# Reshaping a minibinder against mitochondrial GTPase 1

The target was mitochondrial GTPase 1 from Oomycota.

Target sequence: MAAPIASAAAAKGFRTVFKTTSNINWFPGHMNSARNAMKAQLNSVDVIIEVRDARIPWSSANPLLDGIGNHKPRLVVLNKSDLANSNMRERVEYRFHEQDMDCMFTSVIKGKHIRNILQWCTEHGKSQFQSTAGTVVMICGIPNVGKSSMINAFRGISTSLKLSKGKKKAVVGPTPGVTLRTDIIKVNETPAIYVMDTPGVMLPNIPTPDIGLKLALTGAIKDDIVGVELIADYMLFSLNQMKAPMYVKALGLNEPTDDIEHLMQLVVKQSGGVGKPEERQRTLAAQFLLKEFRRGAFGQFTLDPIV

Starting binder sequence: MTIYELTSRAGFDREEAKEILREFFEEVYEENGLPDKDVDDIDFDEYLDVDQDDNEEFFIKFLLFFKRVLYERQQ

Predicted starting complex, target first:
């Protein structure tokens, strides 16, 4: 009989299942029109970049892509890789390979692999037509996975090349009042690469509370919708599943705790709550803990199960 | 690259390219709430000479339209 492998939490009698009784409206309202608008734009697109969070490679998927654009080359960019468990990278890559999906880890803030993403686009967006006009790239993703940061990183590459596109011949314009507008950015001159942002992407339905809490913890769902104290408790639960929870040393504690109320009291000073009413102290403590987690102060994690 | 060169590389002659330009302007005029009959006044020969470097906004707007046309014809 094989002995079960126990987490540090199980060895200390801590929670091994996270329970919540809160009835959370994860997405107050939703719109289906964004899917139809994106589908219409795909006919002009050569490749798709789907941005996800490397800490939650599957929970941060964009369900709007299900069943559309399947014949376009797609790269899953796992952003914020500096915050994810690097020991899990090969297993994550293998999982995507089993699903016939290309993926690439990046940290946009640290400038890693941005040029490699553009190279992928030109190599995989080739068609008999591409050599004439350049590559059109659609970037999509759920909110707060770093899509905007990635677009800005592409702009930074163009700016460093000193593109002199400020000079424009008078357009041969036949009719006053006719406007030509595009929501497209040129991010490389040679070969020409154009990036189309997908405006107003709707958040997915959340099939389980666990996925919703992962999204909230990593910042893809607004804290106000879920409640900072509940998110902080889920954070504590998640950290305690590790063999050596690093928040203990990071916060100057003697030992781990399974009691979020206790943890919040222990950080009142650090969160600036001294002298404040108890409700305000709790809010400040929860906000402080989430800020420290999200900047990587408590370690690097991959929160999705890797089968 | 000019609009003419773009369409020529895709296998269209000059008259076919002008018809594609007409379709493009019909869509642009509709987006702007303008009558379709005003498209008849456009000198498409002049627009075939528009270069990507001279008017990038016009070129890319046309390119998106053109890629869609090519995609639809392959269906």
């Amino acid at each position: 009989m094989a002995a079960p492998i126990a987490s540090a939490a199980a060895a200390k009698g801590f929670r091994t299942v996270f329970k919540t009784t809160s009835n959370i409206n994860w997405f107050p309202g939703h719109m289906n029109s964004a899917r139809n608008a994106m589908k219409a734009q795909l006919n002009s697109v050569d490749v798709i970049i789907e941005v996800r969070d490397a800490r939650i490679p599957w929970s941060s998927a964009n369900p709007l892509l299900d069943g559309i654009g399947n014949h376009k080359p797609r790269l899953v960019v796992l952003n914020k890789s500096d915050l994810a468990n690097s020991n899990m990278r090969e297993r994550v890559e293998y999982r995507f390979h089993e699903q016939d999906m290309d993926c690439m880890f990046t940290s946009v803030i640290k400038g890693k692999h941005i040029r490699n993403i553009l190279q992928w686009c030109t190599e995989h967006g080739k068609s008999q037509f591409q050599s004439t006009a350049g590559t059109v790239v659609m970037i999509c993703g759920i909110p707060n996975v770093g899509k905007s940061s990635m677009i800005n990183a592409f702009r930074g590459i163009s700016t460093s090349l000193k593109l002199s596109k400020g000079k424009k011949k008078a357009v041969v314009g036949p009719t006053p009042g006719v406007t030509l507008r595009t929501d497209i950015i040129k991010v490389n001159e040679t070969p020409a690469i154009y990036v189309m942002d997908t405006p107003g992407v709707m958040l997915p339905n959340i099939p389980t509370p666990d996925i919703g809490l992962k999204l909230a913890l990593t910042g893809a769902i607004k804290d106000d919708i879920v409640g900072v104290e509940l998110i902080a408790d889920y954070m504590l639960f998640s950290l305690n599943q590790m063999k050596a929870p690093m928040y203990v040393k990071a916060l100057g504690l003697n030992e781990p705790t399974d009691d979020i109320e206790h943890l919040m009291q222990l950080v009142v000073k650090q969160s600036g709550g001294v002298g404040k009413p108890e409700e305000r102290q709790r809010t400040l403590a929860a906000q402080f803990l989430l800020k420290e987690f999200r900047r990587g102060a408590f370690g690097q994690f991959t929160l999705d199960p890797i089968v | 690259m000019t609009i003419y060169e773009l369409t020529s590389r895709a296998g269209f002659d000059r008259e076919e390219a002008k018809e594609i330009l007409r379709e493009f302007f019909e869509e642009v005029y509709e987006e702007n709430g303008l009558p379709d009959k005003d498209v008849d006044d456009i000198d498409f020969d002049e627009y075939l000479d528009v270069d990507q470097d001279d008017n990038e906004e016009f070129f890319i707007k046309f390119l998106l339209f053109f890629k869609r046309v090519l995609y639809e014809r392959q269906q």

Every structure and outcome here came from computational prediction, with no affinity ever measured.

## The loop leading into helix 5

We begin with Q52F, at a binder glutamine that hydrogen-bonded to target Y194. This replacement was predicted to be harmless but no help, and was not kept. The new ring rested against target K186 and Y194, while binder E56 moved its salt bridge from target K186 to K162. Perhaps these exchanges cancelled out.

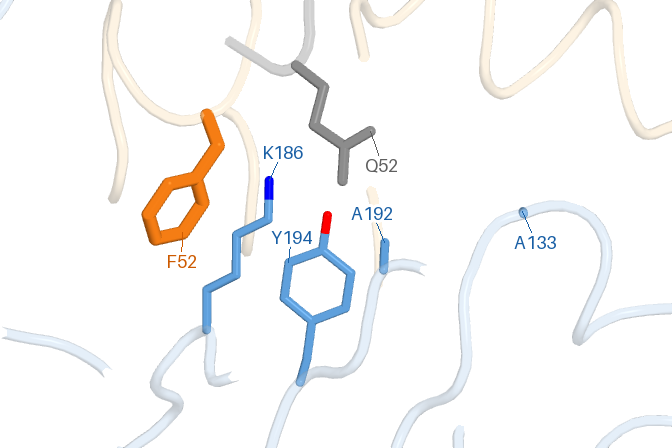
Q52F near target K186 and Y194, with the old side chain gray, the new one orange and target residues blue. Only one of the repeated predictions is pictured each time, with dashes for its possible hydrogen bonds; the text follows the consensus of the predictions, so the two can differ.

Two positions along, D54M replaced an aspartate lying against target K169. Predicted binding hardly moved, so the starting design remained the running best. Methionine leaned on the same lysine, which suggested that this contact did not depend on a negative charge.

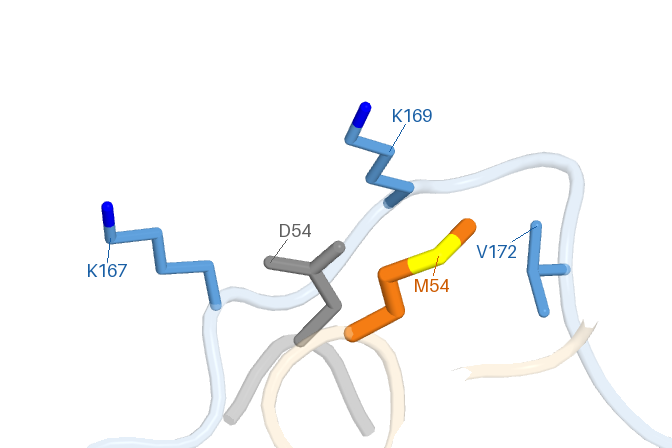
D54M beside target K167, K169 and V172.

E57L took us just inside binder helix 5, where the glutamate touched target L180. The result was a large predicted gain, and this mutant became the running best. Leucine nestled among target L161, L163, A170, L180 and T182, and its backbone hydrogen-bonded to that of target K162. Notice how nonpolar most of those packing partners were. Burying a charge among them would be costly, so leucine probably suited the site far better.

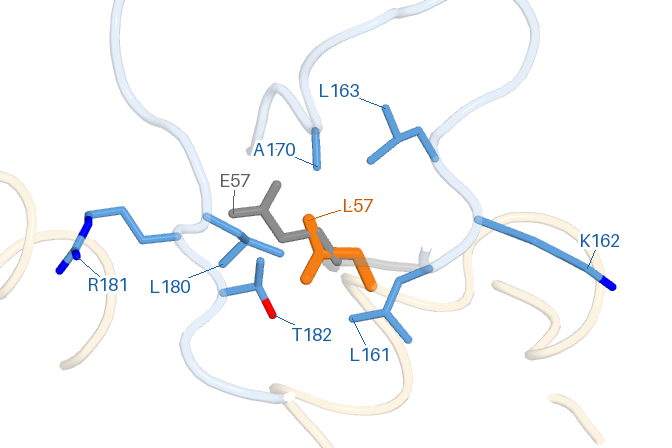
E57L among target L161, L163, A170, L180 and T182.

## Helix 2 and the body of helix 5

The next mutant combined N32W, L64A and Y71E. Binder N32 had touched target V178 and hydrogen-bonded to the T179 backbone. Binder L64 had lain against target S44, V136, I184 and M196, while binder Y71 met target N43 and hydrogen-bonded to target H71.

By the model, this mutant was far less likely to bind, and it was dropped. It could not be placed reliably on the target, leaving no new contacts to inspect. Lost hydrogen bonds and nonpolar packing were plausible causes, but no single replacement could be blamed.

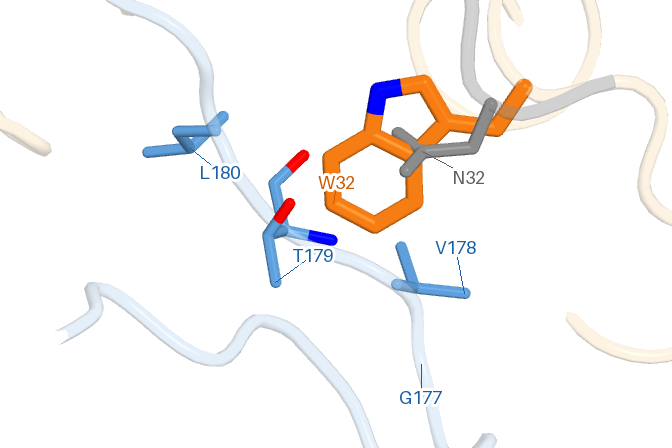
N32W laid onto the earlier design's pose, near target V178, T179 and L180.

## Around the first turns of helix 5

D53E and L57P came together. Binder D53 only grazed target K162, whereas binder L57 sat in the nonpolar cluster we just met. The pair was predicted to bind worse. E53 merely brushed target K168, P57 held no lasting contact, and binder F25, Y47 and F58 lost contacts at target V172 and G173. Proline, lacking both leucine's reach and a backbone NH, was the natural suspect, though it was not tested alone.

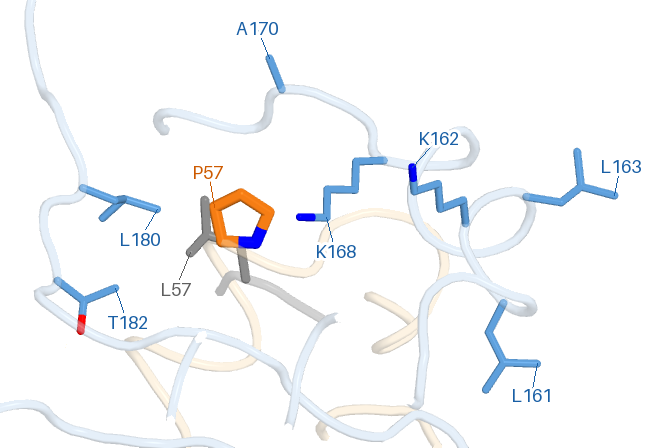
L57P with target L161, K162, L163 and L180.

Another pair was D53W with K61A. Binder D53 had only its glancing contact, while binder K61 lay on target L180 and hydrogen-bonded to the R181 backbone. The outcome was a predicted loss. Tryptophan scarcely reached target K186, and alanine kept the packing without the hydrogen bond. Binder Q52 also lost a bond to the target A133 backbone. Those missing polar links may have mattered, but the replacements could not be separated.

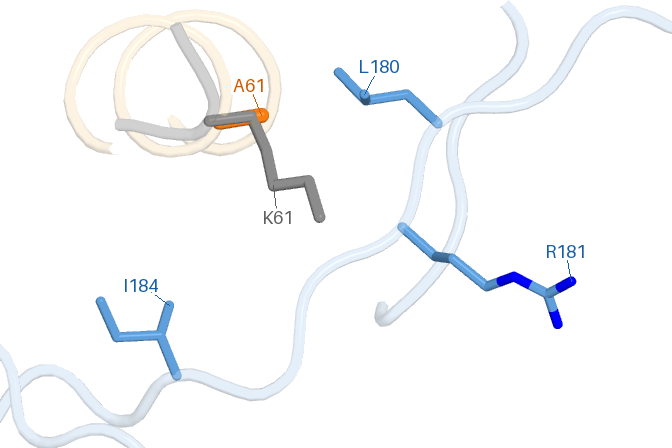
K61A near target L180, R181 and I184.

Now consider N55T, at a loop asparagine that hydrogen-bonded to target S164. It was predicted to destabilize the complex. Threonine touched target G166 and V171 instead, and the backbones of binder E56 and L57 took up bonds to target S164. However, binder F25 and F58 left target V172, and binder L57 left target A170. The rearrangement seemed to cost more than it returned.

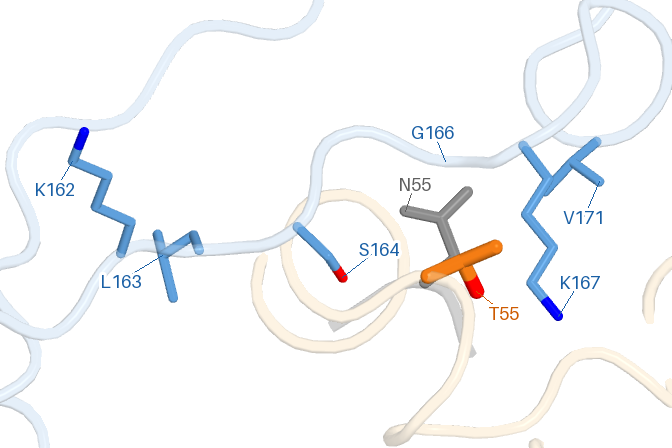
N55T with target S164, G166 and V171.

L57V shortened the leucine that sat among target L161, L163, A170, L180 and T182. This mutant was predicted to bind worse. Valine kept target A170 and L180 and met K168 and K169, but lost the L161 to L163 stretch and T182. Being nonpolar was apparently not enough without leucine's length or shape.

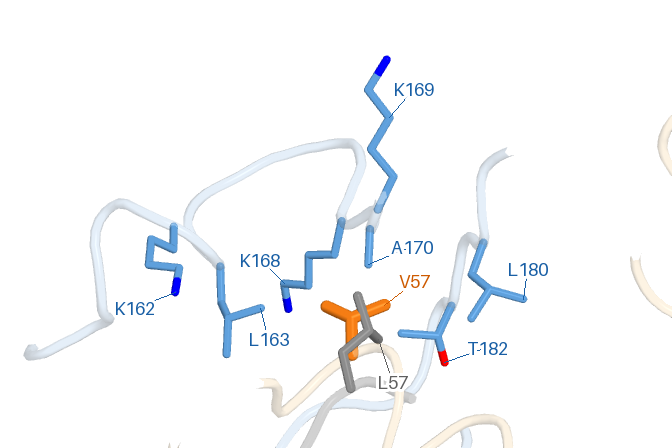
L57V among target L163, K169, A170 and L180.

Next door, F58V replaced a ring that touched both target V172 and L180. The change was predicted to be harmful. Valine retained only the L180 contact, presumably because it was too short to bridge the two.

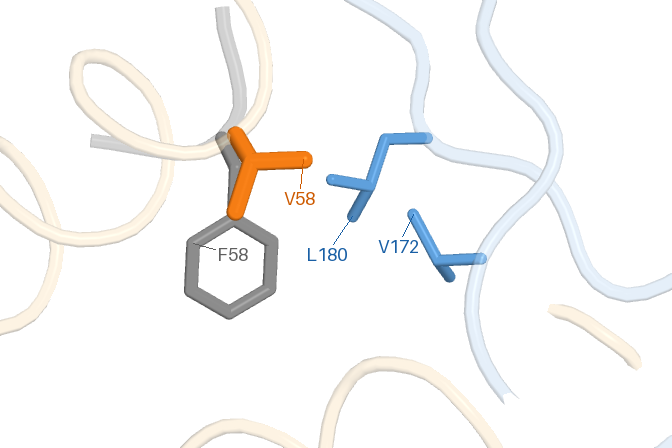
F58V beside target V172 and L180.

Then came L57I, Y71I and E72K. Binder L57 occupied its cluster, Y71 engaged target N43 and H71, and binder E72 skimmed target N43. Together they gave a predicted loss. I57, much like valine, left target L161 and L163, touching K167 through A170, L180 and T182. Binder I71 kept only target N43, and binder K72 found no stable partner. Branching next to the backbone may have fitted position 57 poorly, although losing the tyrosine's hydrogen bond could also have contributed.

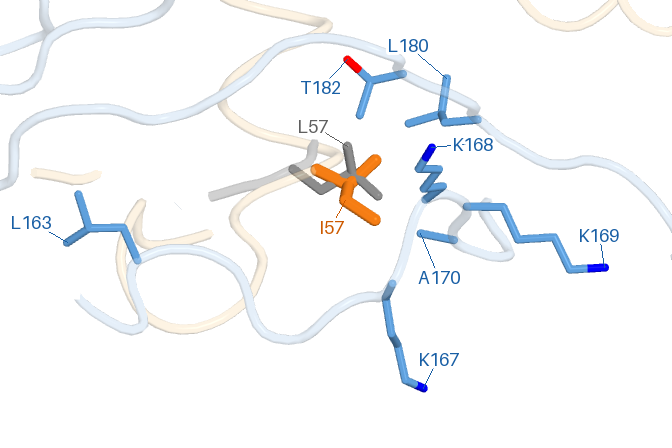
L57I with target L163, K168, K169 and L180.

## The middle of helix 5

K61E reversed the charge of the lysine that lay on target L180 and bonded to the R181 backbone. The model made this mutant less likely to bind. Glutamate still touched target L180 and bonded to the T182 backbone instead, while binder F24 gained contact with target L180 and binder L57 lost it. A negative charge may have been unwelcome near target D183.

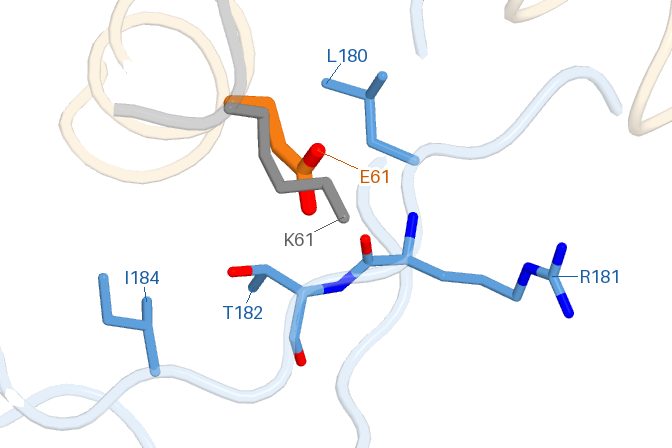
K61E near target L180, R181 and T182.

What about K61I, a nonpolar replacement for that same lysine beside target L180 and R181? It was predicted to bind far worse, leaving the E57L design as the running best. No trustworthy bound arrangement emerged. Isoleucine's side chain cannot hydrogen-bond, which may have contributed, but there were no contacts to explain the size of the drop.

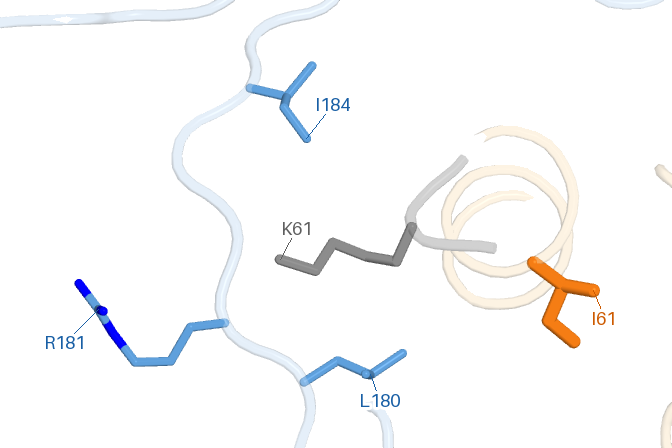
K61I laid onto the earlier design's pose, near target L180, R181 and I184.

I60V and L64V trimmed neighbouring turns of the helix. Binder I60 had touched target Y194, and binder L64 had met target S44, V136, I184 and M196. The pair was predicted to stabilize the complex, and both joined E57L in the running best.

V60 now reached target I184 as well as Y194. V64 kept target V136 and M196 and made a backbone hydrogen bond to target S44, which binder R68 also touched, although binder Y29 lost its bond to target T175. The smaller side chains may jointly have let the helix settle more comfortably.

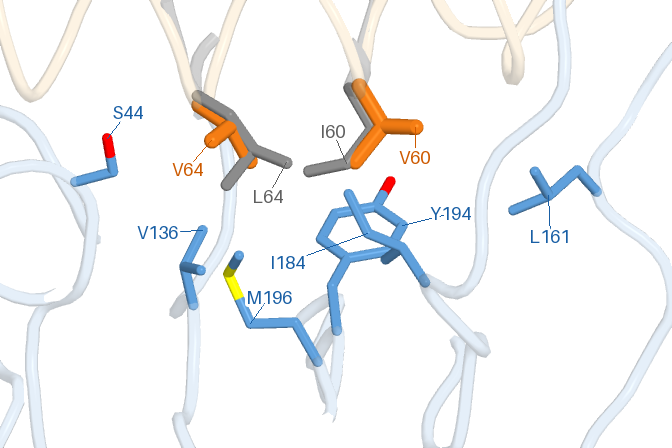
I60V and L64V against target S44, V136, I184, Y194 and M196.

## Helix 1 and the ends of helix 5

R9E, N55F and L57E were made on that design. Binder R9 had hydrogen-bonded to target T132, binder N55 had grazed target K162 and L163, and binder L57 had rested on target L161, L180 and T182. This was a predicted loss, though with some doubt, and was set aside.

E9 bonded to target S131 and T132, and F55 touched target K165 and G166. E57 made only a backbone bond to target S164. Losing leucine's packing was a likely cause, given the earlier single replacements there, but the other changes might have shared responsibility.

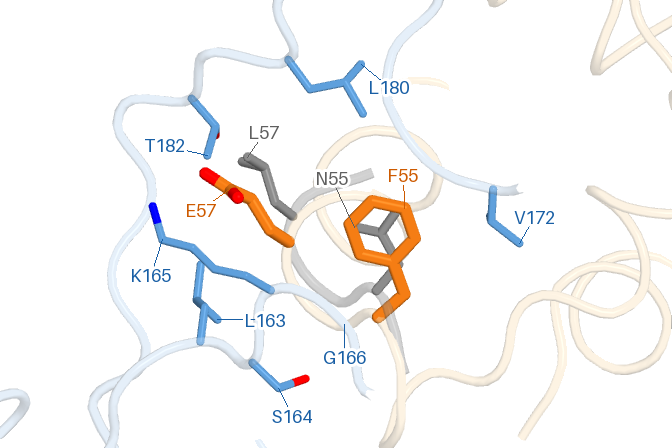
L57E and N55F with target S164, K165, G166 and L180.

E56F replaced a glutamate that lay against target L161, K162, K186 and Y194, with a salt bridge to K186 and hydrogen bonds to Y194 and the K162 backbone. It was predicted to be harmful. Phenylalanine touched target S164 and K186, while binder M1, R9 and Q52 lost contacts at target T132 and A133. A ring presumably could not stand in for the carboxylate's polar network.

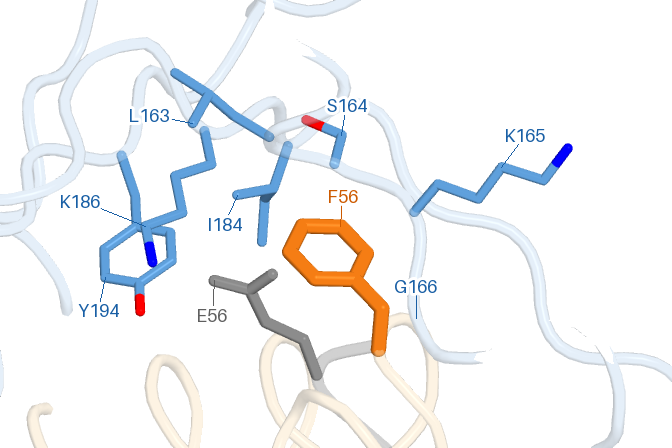
E56F near target S164, K186 and Y194.

Q52R, L70M and Q74N arrived together. Binder Q52 had hydrogen-bonded to target Y194 and the A133 backbone, binder L70 had touched target F129, and binder Q74 had no consistent partner. The combination was predicted to be helpful and became the running best.

R52 lay on target A133 and bonded to the T132 and A133 backbones. M70 kept target F129, and binder N74 stayed unengaged. Binder D53 and D54 gained contacts with target K162 and S164, and binder Y29 recovered its bond to target T175, though binder V64 lost its bond to target S44. Arginine's long reach may have anchored the loop, but no mutant isolated its effect.

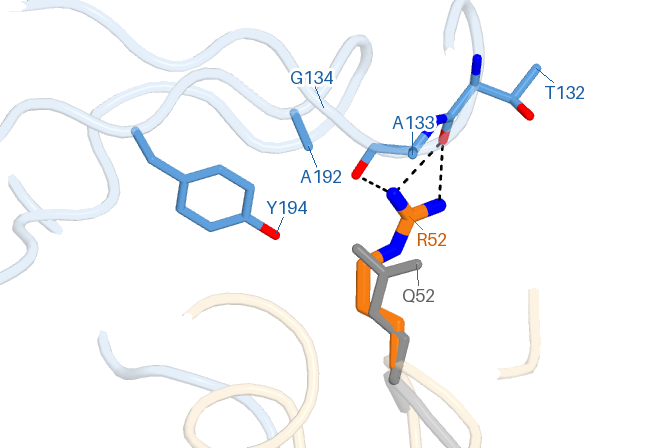
Q52R with target T132, A133 and Y194.

## The whole interface

The best design overall carried Q52R, E57L, I60V, L64V, L70M and Q74N, and was predicted to bind far better than the start, with a confidently modelled interface.

Final binder sequence: MTIYELTSRAGFDREEAKEILREFFEEVYEENGLPDKDVDDIDFDEYLDVDRDDNELFFVKFLVFFKRVMYERNQ

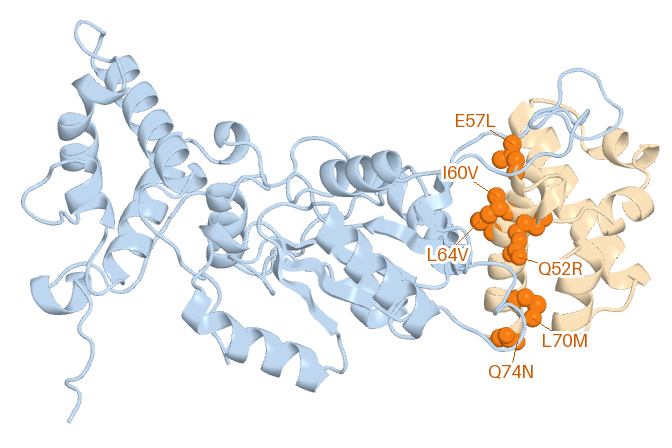
The final complex, with the target pale blue, the binder pale orange and side chains differing from the start as orange spheres.

So what did this target want? Most clearly, the predictions favored leucine at binder position 57, against target L161 and L180. On either side, they favored glutamate at 56, bonding to target K186 and Y194, and phenylalanine at 58, spanning target V172 and L180. They also preferred asparagine at binder position 55 and lysine at 61, which ended up in a salt bridge with target D183.

Valines at binder positions 60 and 64 were favored as a pair, facing target I184, Y194 and V136, while arginine at 52 had support only alongside M70 and N74. Binder Y29, N32, K67 and Y71 extended the modelled interface, but none was tested alone.

The predictions argued against a negative, beta-branched or proline residue at 57, shrinking 58, and swapping the charges at 56 or 61 for nonpolar groups. They favored well-shaped hydrophobic side chains on the target's nonpolar patches, with the neighbouring salt bridges and hydrogen bonds preserved.